A binder to this site on the bifunctional protein PaaZ from Planctomycetota faced a mixed chemical surface, on which the nonpolar side chains of several strands lay among charged arginine and glutamate residues, next to largely polar loops. Covering such a surface shields nonpolar atoms from water, but it also takes water away from groups that then need other partners. The binder was a nanobody of 123 residues, with three binding loops (CDR1, CDR2 and CDR3) on a supporting framework. All structures and binding effects described here were computed, and would need to be confirmed by experiment.

Target sequence: MEISQTPVSSRTHSPLASTETGGSDAAQVQPLYLEDMNVGDRWMSESREITADDVADFAILTGDNDPLHTEAGASSPFGEPVAHGLLGLSVLAGLSSQKPKVATLALVSIAEWQFEAPIFFGDVVRVCTEIEEIGQHGRRAGRVTWVRSLINQHGRVVQRGRFVSLVSTRARARRLSNIENEAPTDDTSSRGTLPAR

Starting nanobody: QVQLQESGGGLVQAGGSLRLSCTTSGRTSSIYSLSWFRQAPGEEREFVGAIFTDDGKTYYADSVKGRFTISRDNAKNTFYLQMNSLKTEDTAVYYCAALSLDVSASRLDFDYWGQGTQVTVSS

A model of the two together, with the target as the first chain:
């Protein structure tokens, strides 16, 4: 579980600045809402190793058993087995969902996605995310365009492109919270956990 | 923009040590990683090692692991490659390269490179 994050509200161009460092406990982490976002805001994810086991599991899950992703892939132009491009994209989506943590309502599209270089077994990846555009989507949400890059341990961009998502406003979240809190005073069940009487 | 300049190359005997520097300037706060590469004559460019600025983690090619160490001096905007126990096969031009991912200017200009510094290890 991610430890609390401080919202990024300015043009933070430092790639070194971690927005997740705070002394707050994990139970107090709030997601970024639309109002907390600015074009040019940037984040770097935690790192993650892509293992042979990950590739095998992805092949089983998806049914993509192409020999490129097995020991037979050593005879390919890459000289080694490679991870599925879509495994890399899936890992990127997971890593970027935690940093920053966002009040996401929906993934709308993935656009202009490029598989720039292979991912080899044992590679360590991380994600750089930047907000490129913030648009309106009704009164309670916005459409956010994110530019995302998957970066290996050598500092090479192996994938990049755009995600478009719908992000909740803070007002929408407060309205939903108020509806939940209008129930009779049954103290601690706001999370859906059954309280003891 | 980021500019990079290597220095510290030279001639050294096998078994010796040398420290390379990569001085950075411009929008240095936007640097996500600094990597070292080398290229010997007639060979392809080879990864040597990298440091990521967010968590300080380092990664090294197997051929240099245990002998080379990357470090950073933020006050001087400088990254170092400490090379110990040098071997003749370490002879190459060494380059530093920075990843900054400047999406507001151009997506095609994600990496910046120095001009290179020659390291020659004599037997």
């Amino acid at each position: 579980m991610e430890i609390s994050q401080t919202p990024v509200s300015s043009r933070t161009h430092s790639p070194l600045a971690s927005t997740e460092t705070g002394g707050s406990d994990a139970a107090q982490v709030q997601p970024l809402y639309l109002e907390d976002m600015n074009v040019g805001d940037r984040w770097m994810s935690e790192s993650r190793e892509i293992t042979a086991d990950d590739v095998a599991d992805f092949a089983i899950l998806t049914g993509d058993n192409d020999p490129l992703h097995t020991e037979a892939g050593a005879s390919s132009p890459f000289g080694e087995p490679v991870a599925h491009g879509l495994l890399g994209l899936s890992v990127l989506a997971g890593l970027s969902s935690q940093k920053p943590k966002v009040a996401t309502l929906a993934l709308v599209s993935i656009a202009e996605w490029q598989f720039e270089a292979p991912i080899f077994f044992g590679d360590v990846v991380r994600v750089c995310t930047e907000i490129e555009e913030i648009g309106q989507h009704g009164r309670r949400a916005g459409r956010v365009t994110w530019v995302r890059s998957l970066i290996n341990q050598h500092g090479r961009v192996v994938q990049r492109g755009r995600f478009v998502s719908l992000v909740s406003t803070r007002a929408r979240a407060r309205r939903l919270s108020n509806i939940e809190n209008e129930a009779p005073t049954d103290d601690t069940s706001s999370r859906g956990t059954l309280p003891a009487r | 923009q980021v500019q990079l300049q290597e220095s510290g190359g030279g001639l050294v005997q096998a078994g010796g040590s040398l420290r390379l520097s990569c001085t950075t300037s411009g929008r240095t706060s936007s640097i996500y990683s600094l990597s070292w590469f080398r290229q010997a004559p007639g060979e392809e460019r080879e990864f040597v090692g990298a440091i990521f600025t967010d968590d300080g983690k380092t990664y090294y090619a197997d051929s240099v692991k245990g002998r080379f160490t990357i470090s950073r001096d933020n006050a001087k905007n400088t990254f170092y490659l400490q090379m110990n126990s040098l071997k003749t096969e370490d002879t190459a031009v060494y380059y530093c390269a920075a990843l900054s991912l400047d999406v507001s200017a151009s997506r095609l200009d994600f990496d910046y490179w120095g001009q290179g510094t020659q390291v020659t290890v004599s037997s």

Residues were numbered sequentially along each chain, without an antibody numbering scheme. In each trial, a script made one or more replacements in the working design, meaning the best design found up to that point.

In trial 1, Tyr59Leu in CDR2 rendered the binder far less sticky toward the target in the prediction, and was discarded. The tyrosine had rested against target Val124 and Gln153 and formed a hydrogen bond with target Arg126. Leucine has neither the flat ring nor the hydroxyl, which probably explained the loss, although the variant could not be placed reliably on the target.

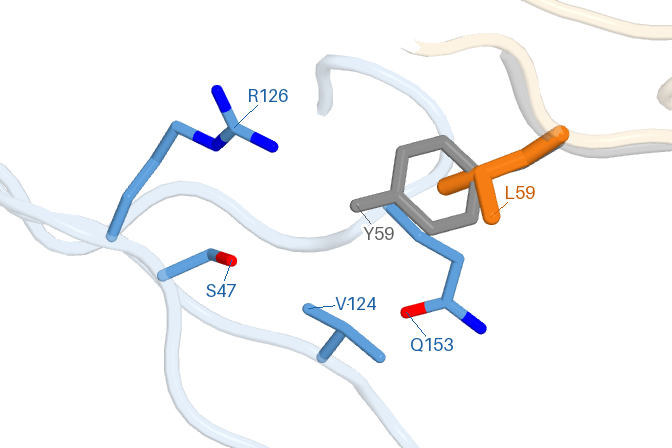
Tyr59Leu laid onto the earlier design's pose, with the old side chain in gray, the new one in orange, and target Ser47, Val124, Arg126 and Gln153 in blue. These views use one predicted model apiece and draw its polar contacts as dashes; the description keeps to bonds found in a majority of the models.

Trial 2 combined Ala50Ser and Phe52Trp in CDR2, after which the binder showed a loss in predicted affinity relative to the working design. Binder Ala50 had only grazed the target, whereas serine formed a hydrogen bond to the backbone of target Gln153. Binder Phe52 had lain against target Arg126, Ile151 and Gln153, and tryptophan exchanged the Gln153 contact for one with Met44. The binder shifted, bringing its Leu99 onto target Gly155 but breaking the hydrogen bond from its Tyr59 to target Arg126. The larger ring may have displaced its neighbors, but neither replacement was tested alone. Both were dropped.

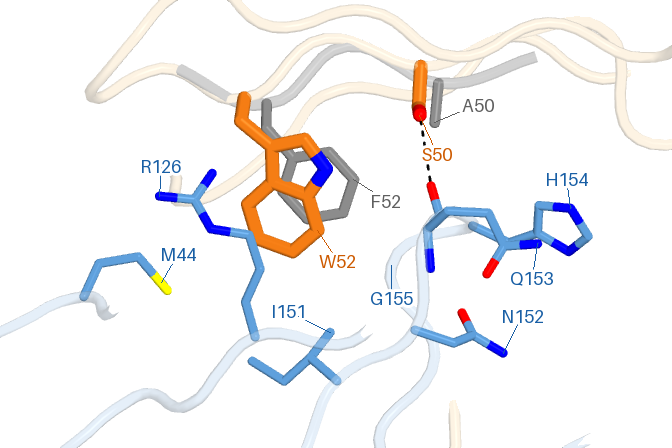
Ala50Ser and Phe52Trp, with target residues including Met44, Arg126, Ile151 and Gln153.

With Ser33Leu in CDR1, in trial 3, computed binding suffered greatly, and the serine stayed. It had made only a glancing contact with target Gly155, and the variant had no dependable pose. There may have been too little room for leucine so near the target's loop.

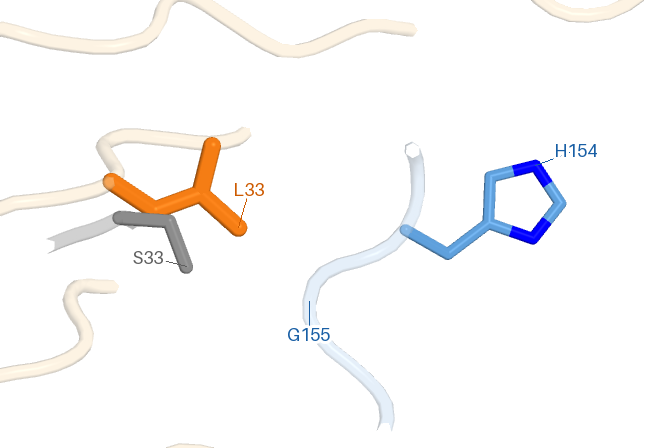
Ser33Leu beside target His154 and Gly155.

In trial 4, Phe52Trp together with Phe110Gln in CDR3 made the modelled binder much less sticky, and neither was kept. Tryptophan again retained target Arg126 and Ile151 but lost Gln153. The ring of binder Phe110 had lain against target Arg160, a pairing that suits arginine's flat, positive group, while glutamine found no lasting partner. As the binder moved, its Asp109 met target Val157, but its Lys57 and Tyr59 lost their hydrogen bonds to target Ser47 and Arg126, respectively. Either replacement could have contributed to the decline.

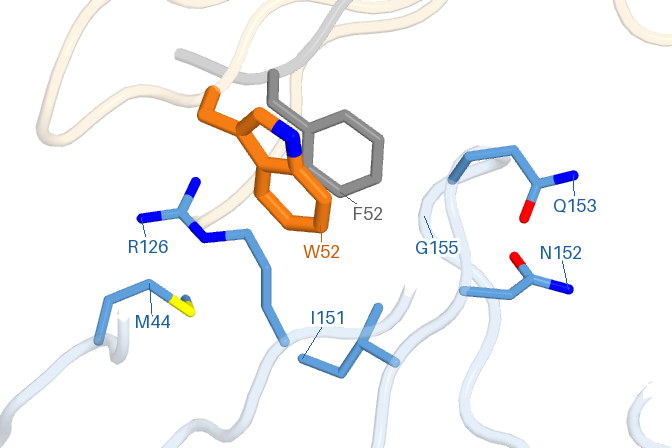
Phe52Trp, with target residues including Met44, Arg126, Ile151 and Gln153.

After Ser33Gly, in trial 5, the binder showed a large loss in predicted affinity, and the working design stood. The faint contact with target Gly155 disappeared and the pose changed. Binder Phe110 reached that glycine, but binder Tyr32 lost its hold on target Arg42 and Cys128. Glycine may have made CDR1 too flexible. Taken with the leucine result, this suggested that serine was small enough to fit while still restraining the loop.

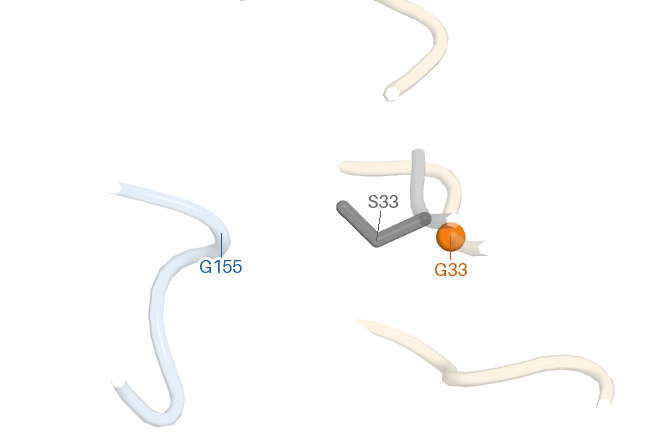
Ser33Gly beside target Gly155.

With Asp55Glu in CDR2, in trial 6, predicted binding suffered, and the replacement was set aside. The aspartate had formed a salt bridge with target Arg126. Glutamate, longer by one methylene group, instead lay near the like charge of target Glu46, and in the altered pose binder Lys57 lost its hydrogen bond to target Ser47. Side-chain length therefore appeared to matter even with the charge conserved.

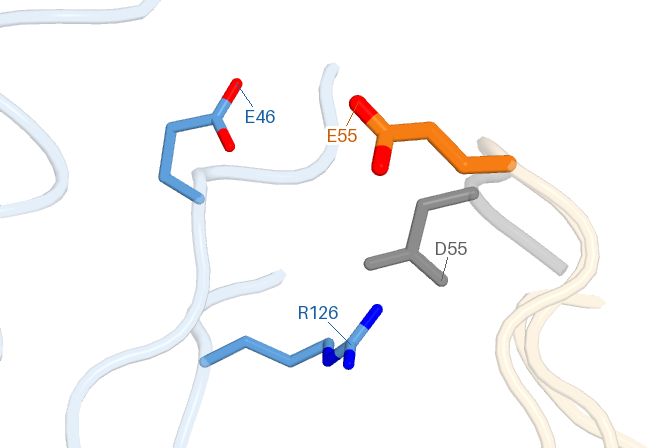
Asp55Glu with target Glu46 and Arg126.

In trial 7, Leu101Glu in CDR3 left the binder less sticky in the calculation, so leucine was retained. It had covered target Cys128 and Ile151 while its backbone formed a hydrogen bond with target Arg42. Glutamate merely brushed target Arg42 and Glu130, and the binder shifted, breaking the hydrogen bond from its Tyr32 to Arg42. A carboxylate was probably a poor match for this nonpolar patch.

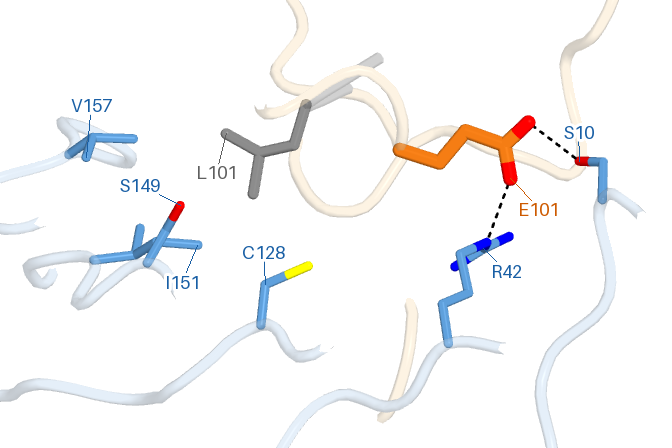
Leu101Glu, with target residues including Arg42, Cys128, Ser149 and Ile151.

Following Lys57Pro in CDR2, in trial 8, computed affinity fell below that of the working design, and the lysine remained. Its hydrogen bond to target Ser47 gave way to marginal proline contacts with Ser47 and Arg126. The binder settled differently, gaining contacts with target Met44, Glu132 and Arg160. However, it lost the salt bridge from its Asp55, the hydrogen bond from its Tyr32, and the packing of its Phe52 against target Gln153. Proline cannot donate a hydrogen bond and may also have distorted the loop.

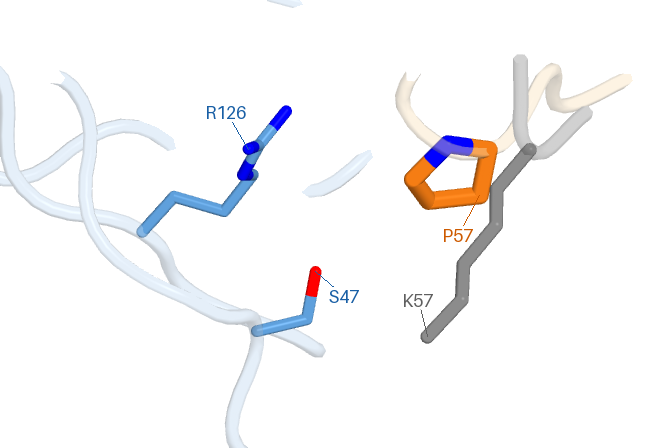
Lys57Pro with target Ser47 and Arg126.

With Leu99Ile and Val103Tyr in CDR3, in trial 9, modelled binding suffered severely, and both were rejected. Binder Leu99 had sat against target Ile151, and binder Val103 against target Glu130 and Val147. Altered branching at position 99 or added bulk at 103 could have spoiled the fit, but the variant gave no trustworthy pose, and the two effects could not be separated.

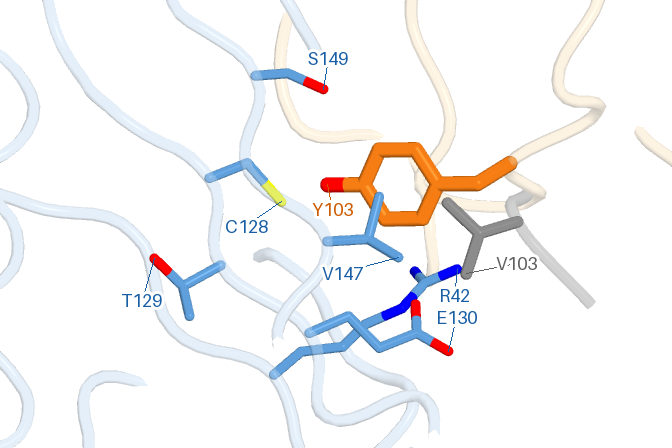
Val103Tyr laid onto the earlier design's pose, with target residues including Cys128, Glu130 and Val147.

In trial 10, Leu99Met was predicted to make the binder less sticky, and was not adopted. Methionine gave up leucine's contact with target Ile151 and only skimmed Gly155. In the shifted complex, binder Tyr32 met target Ile151 but lost Arg42 and Cys128. The position seemed to depend on leucine's shape, since another nonpolar side chain of similar size did not substitute for it.

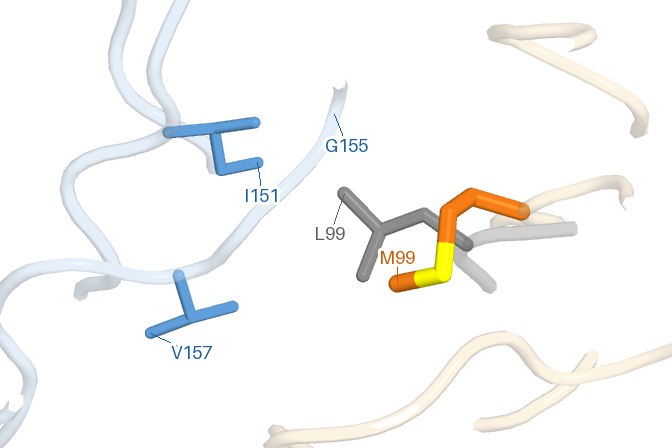
Leu99Met with target Ile151, Gly155 and Val157.

After Arg107His in CDR3, in trial 11, the binder showed approximate parity in predicted affinity with the working design, which was left unchanged. Although the pose moved, neither side chain engaged the target consistently, in keeping with a position that contributed little.

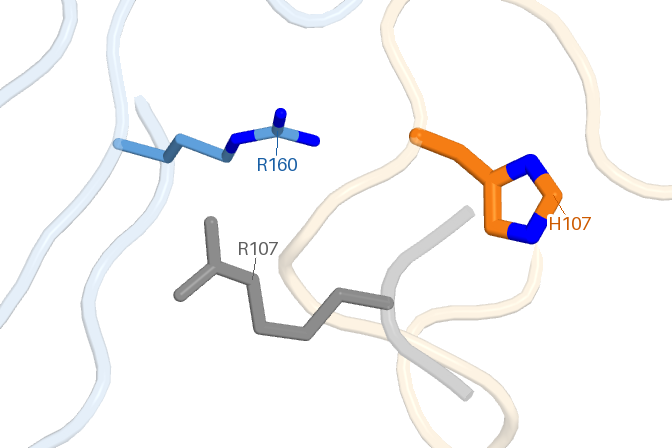
Arg107His and target Arg160, with the old binder laid onto the new pose.

With Phe52Thr, in trial 12, computed binding deteriorated sharply, and phenylalanine was kept. The variant's placement was uncertain, but the small, polar threonine was unlikely to cover the surface that the ring had spanned across target Arg126, Ile151 and Gln153.

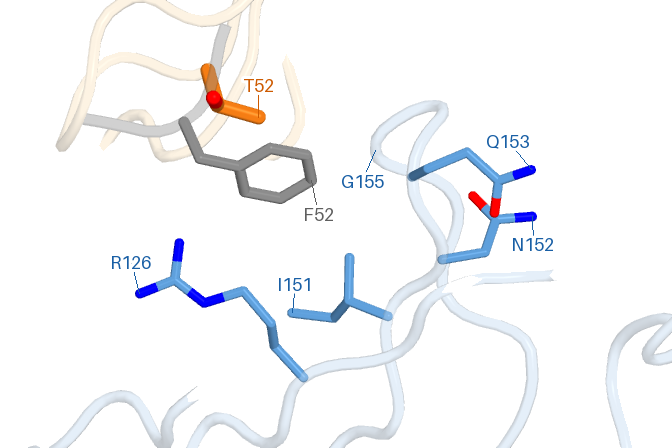
Phe52Thr, with target residues including Arg126, Ile151 and Gln153.

In trial 13, Asp111Leu in CDR3 rendered the modelled binder stickier, and the variant became the working design. Aspartate had scarcely reached target Gly155, whereas leucine lay against target Arg156. The binder also shifted so that its framework Phe37 met Arg156 and its Leu99 met Gly155. Arginine offers a hydrocarbon stem as well as a charge, and a nonpolar neighbor may have let the binder close more snugly on this loop.

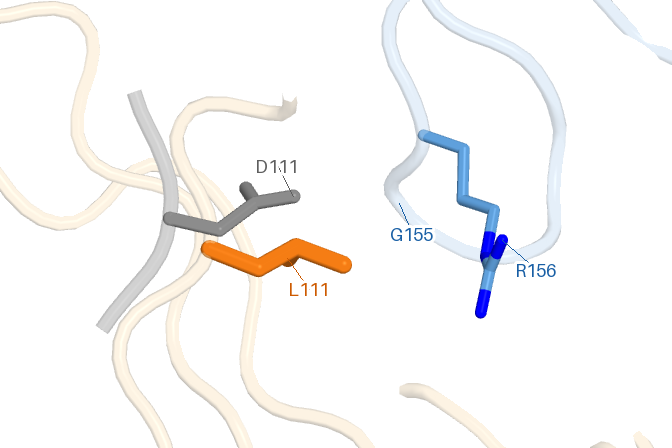
Asp111Leu with target Gly155 and Arg156.

Trial 14 paired Asp54Tyr in CDR2 with Leu111Lys, after which the binder showed a large loss in expected affinity, and neither was carried forward. Tyrosine removed an aspartate that had touched target Met44 and formed a salt bridge with target Arg126. Lysine put a positive charge where leucine had met the positive target Arg156. Either change could have been harmful, and no reliable pose was available to suggest which.

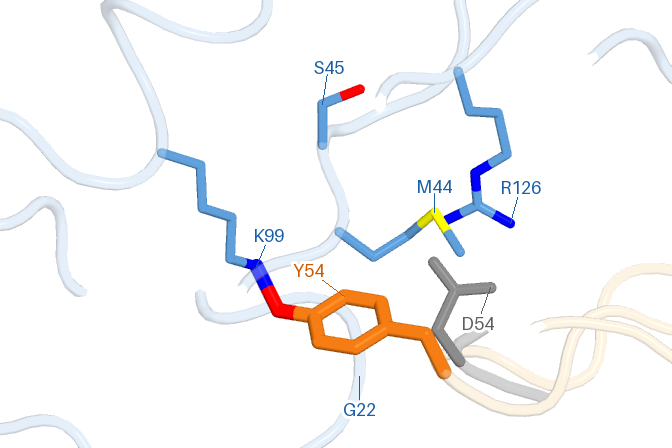
Asp54Tyr, with target residues including Met44, Ser45 and Arg126.

With Ala105Ser and Leu108Asn in CDR3, in trial 15, predicted binding improved, and both entered the working design. Neither original residue had made a persistent contact. In the adjusted pose, serine just reached target Arg160, and asparagine still had no regular partner. The contacts did not explain the gain, nor could it be assigned to either replacement.

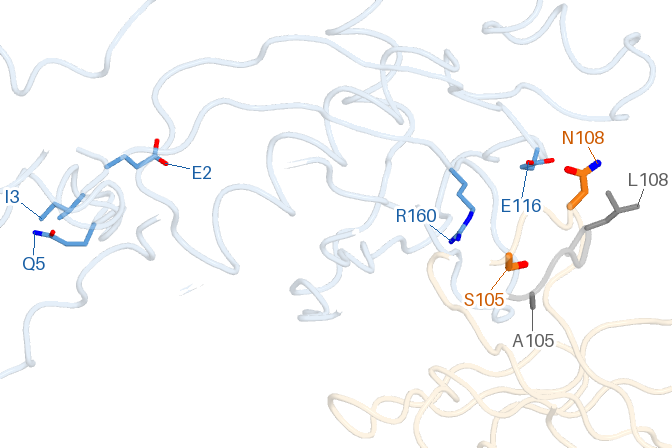
Ala105Ser and Leu108Asn, with target Glu2, Ile3, Gln5, Glu116 and Arg160.

In trial 16, Tyr32Asp in CDR1 made the binder stickier in the prediction, and was retained. In the working design, the tyrosine had formed a hydrogen bond with target Arg42 and rested on target Met44 and Cys128. Aspartate gave up Cys128, kept Met44 and formed a salt bridge with Arg42, while binder Leu101 gained contact with target Ser149. Pairing the arginine's charge probably outweighed the loss of the ring.

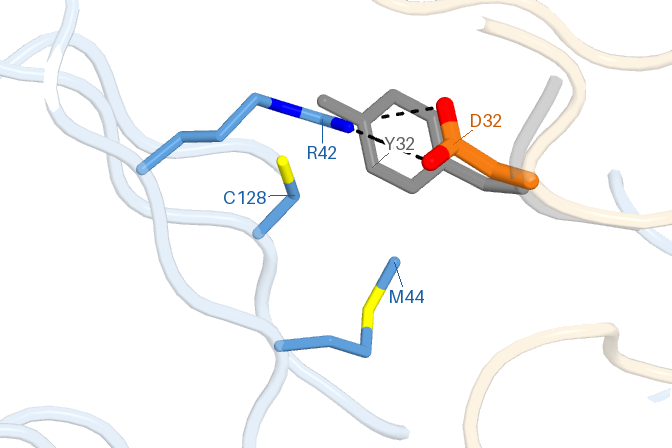
Tyr32Asp with target Arg42, Met44 and Cys128.

The best design overall carried Tyr32Asp, Ala105Ser, Leu108Asn and Asp111Leu. It was predicted to bind far better than the starting nanobody, and its interface was modelled with confidence.

Final nanobody: QVQLQESGGGLVQAGGSLRLSCTTSGRTSSIDSLSWFRQAPGEEREFVGAIFTDDGKTYYADSVKGRFTISRDNAKNTFYLQMNSLKTEDTAVYYCAALSLDVSSSRNDFLYWGQGTQVTVSS

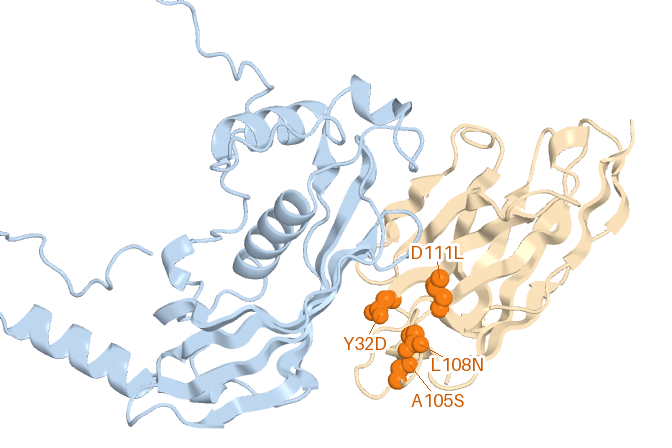
The whole final complex, with the target in pale blue, the binder in pale orange, and the side chains that differ from the start as orange spheres.

Overall, the predictions favored a binder that met target Arg42 and Arg126 with short acidic side chains, using Asp32 for the former and Asp54 and Asp55 for the latter. They favored aromatic rings at binder Phe52 and Tyr59, around target Arg126 and Gln153, and leucines at binder positions 99 and 101, over the patch around target Ile151. Serine was preferred at binder position 33, and the hydrogen-bonding lysine at 57. Leucine was preferred to aspartate at 111, although in the final model it was binder Phe37 that maintained the packing against target Arg156. The polar binder residues Ser105 and Asn108 were favored as a pair, and Val103 and Phe110 supplied contacts whose separate value was not tested.

The predictions disfavored bulk or glycine at binder position 33, a longer acid at 55, proline at 57, methionine at 99, a carboxylate at 101, and loss of the ring at 52 or 59. Tryptophan at 52, tyrosine at 54 or 103, isoleucine at 99, glutamine at 110 and lysine at 111 appeared only in unfavorable pairs, so the case against each was less certain.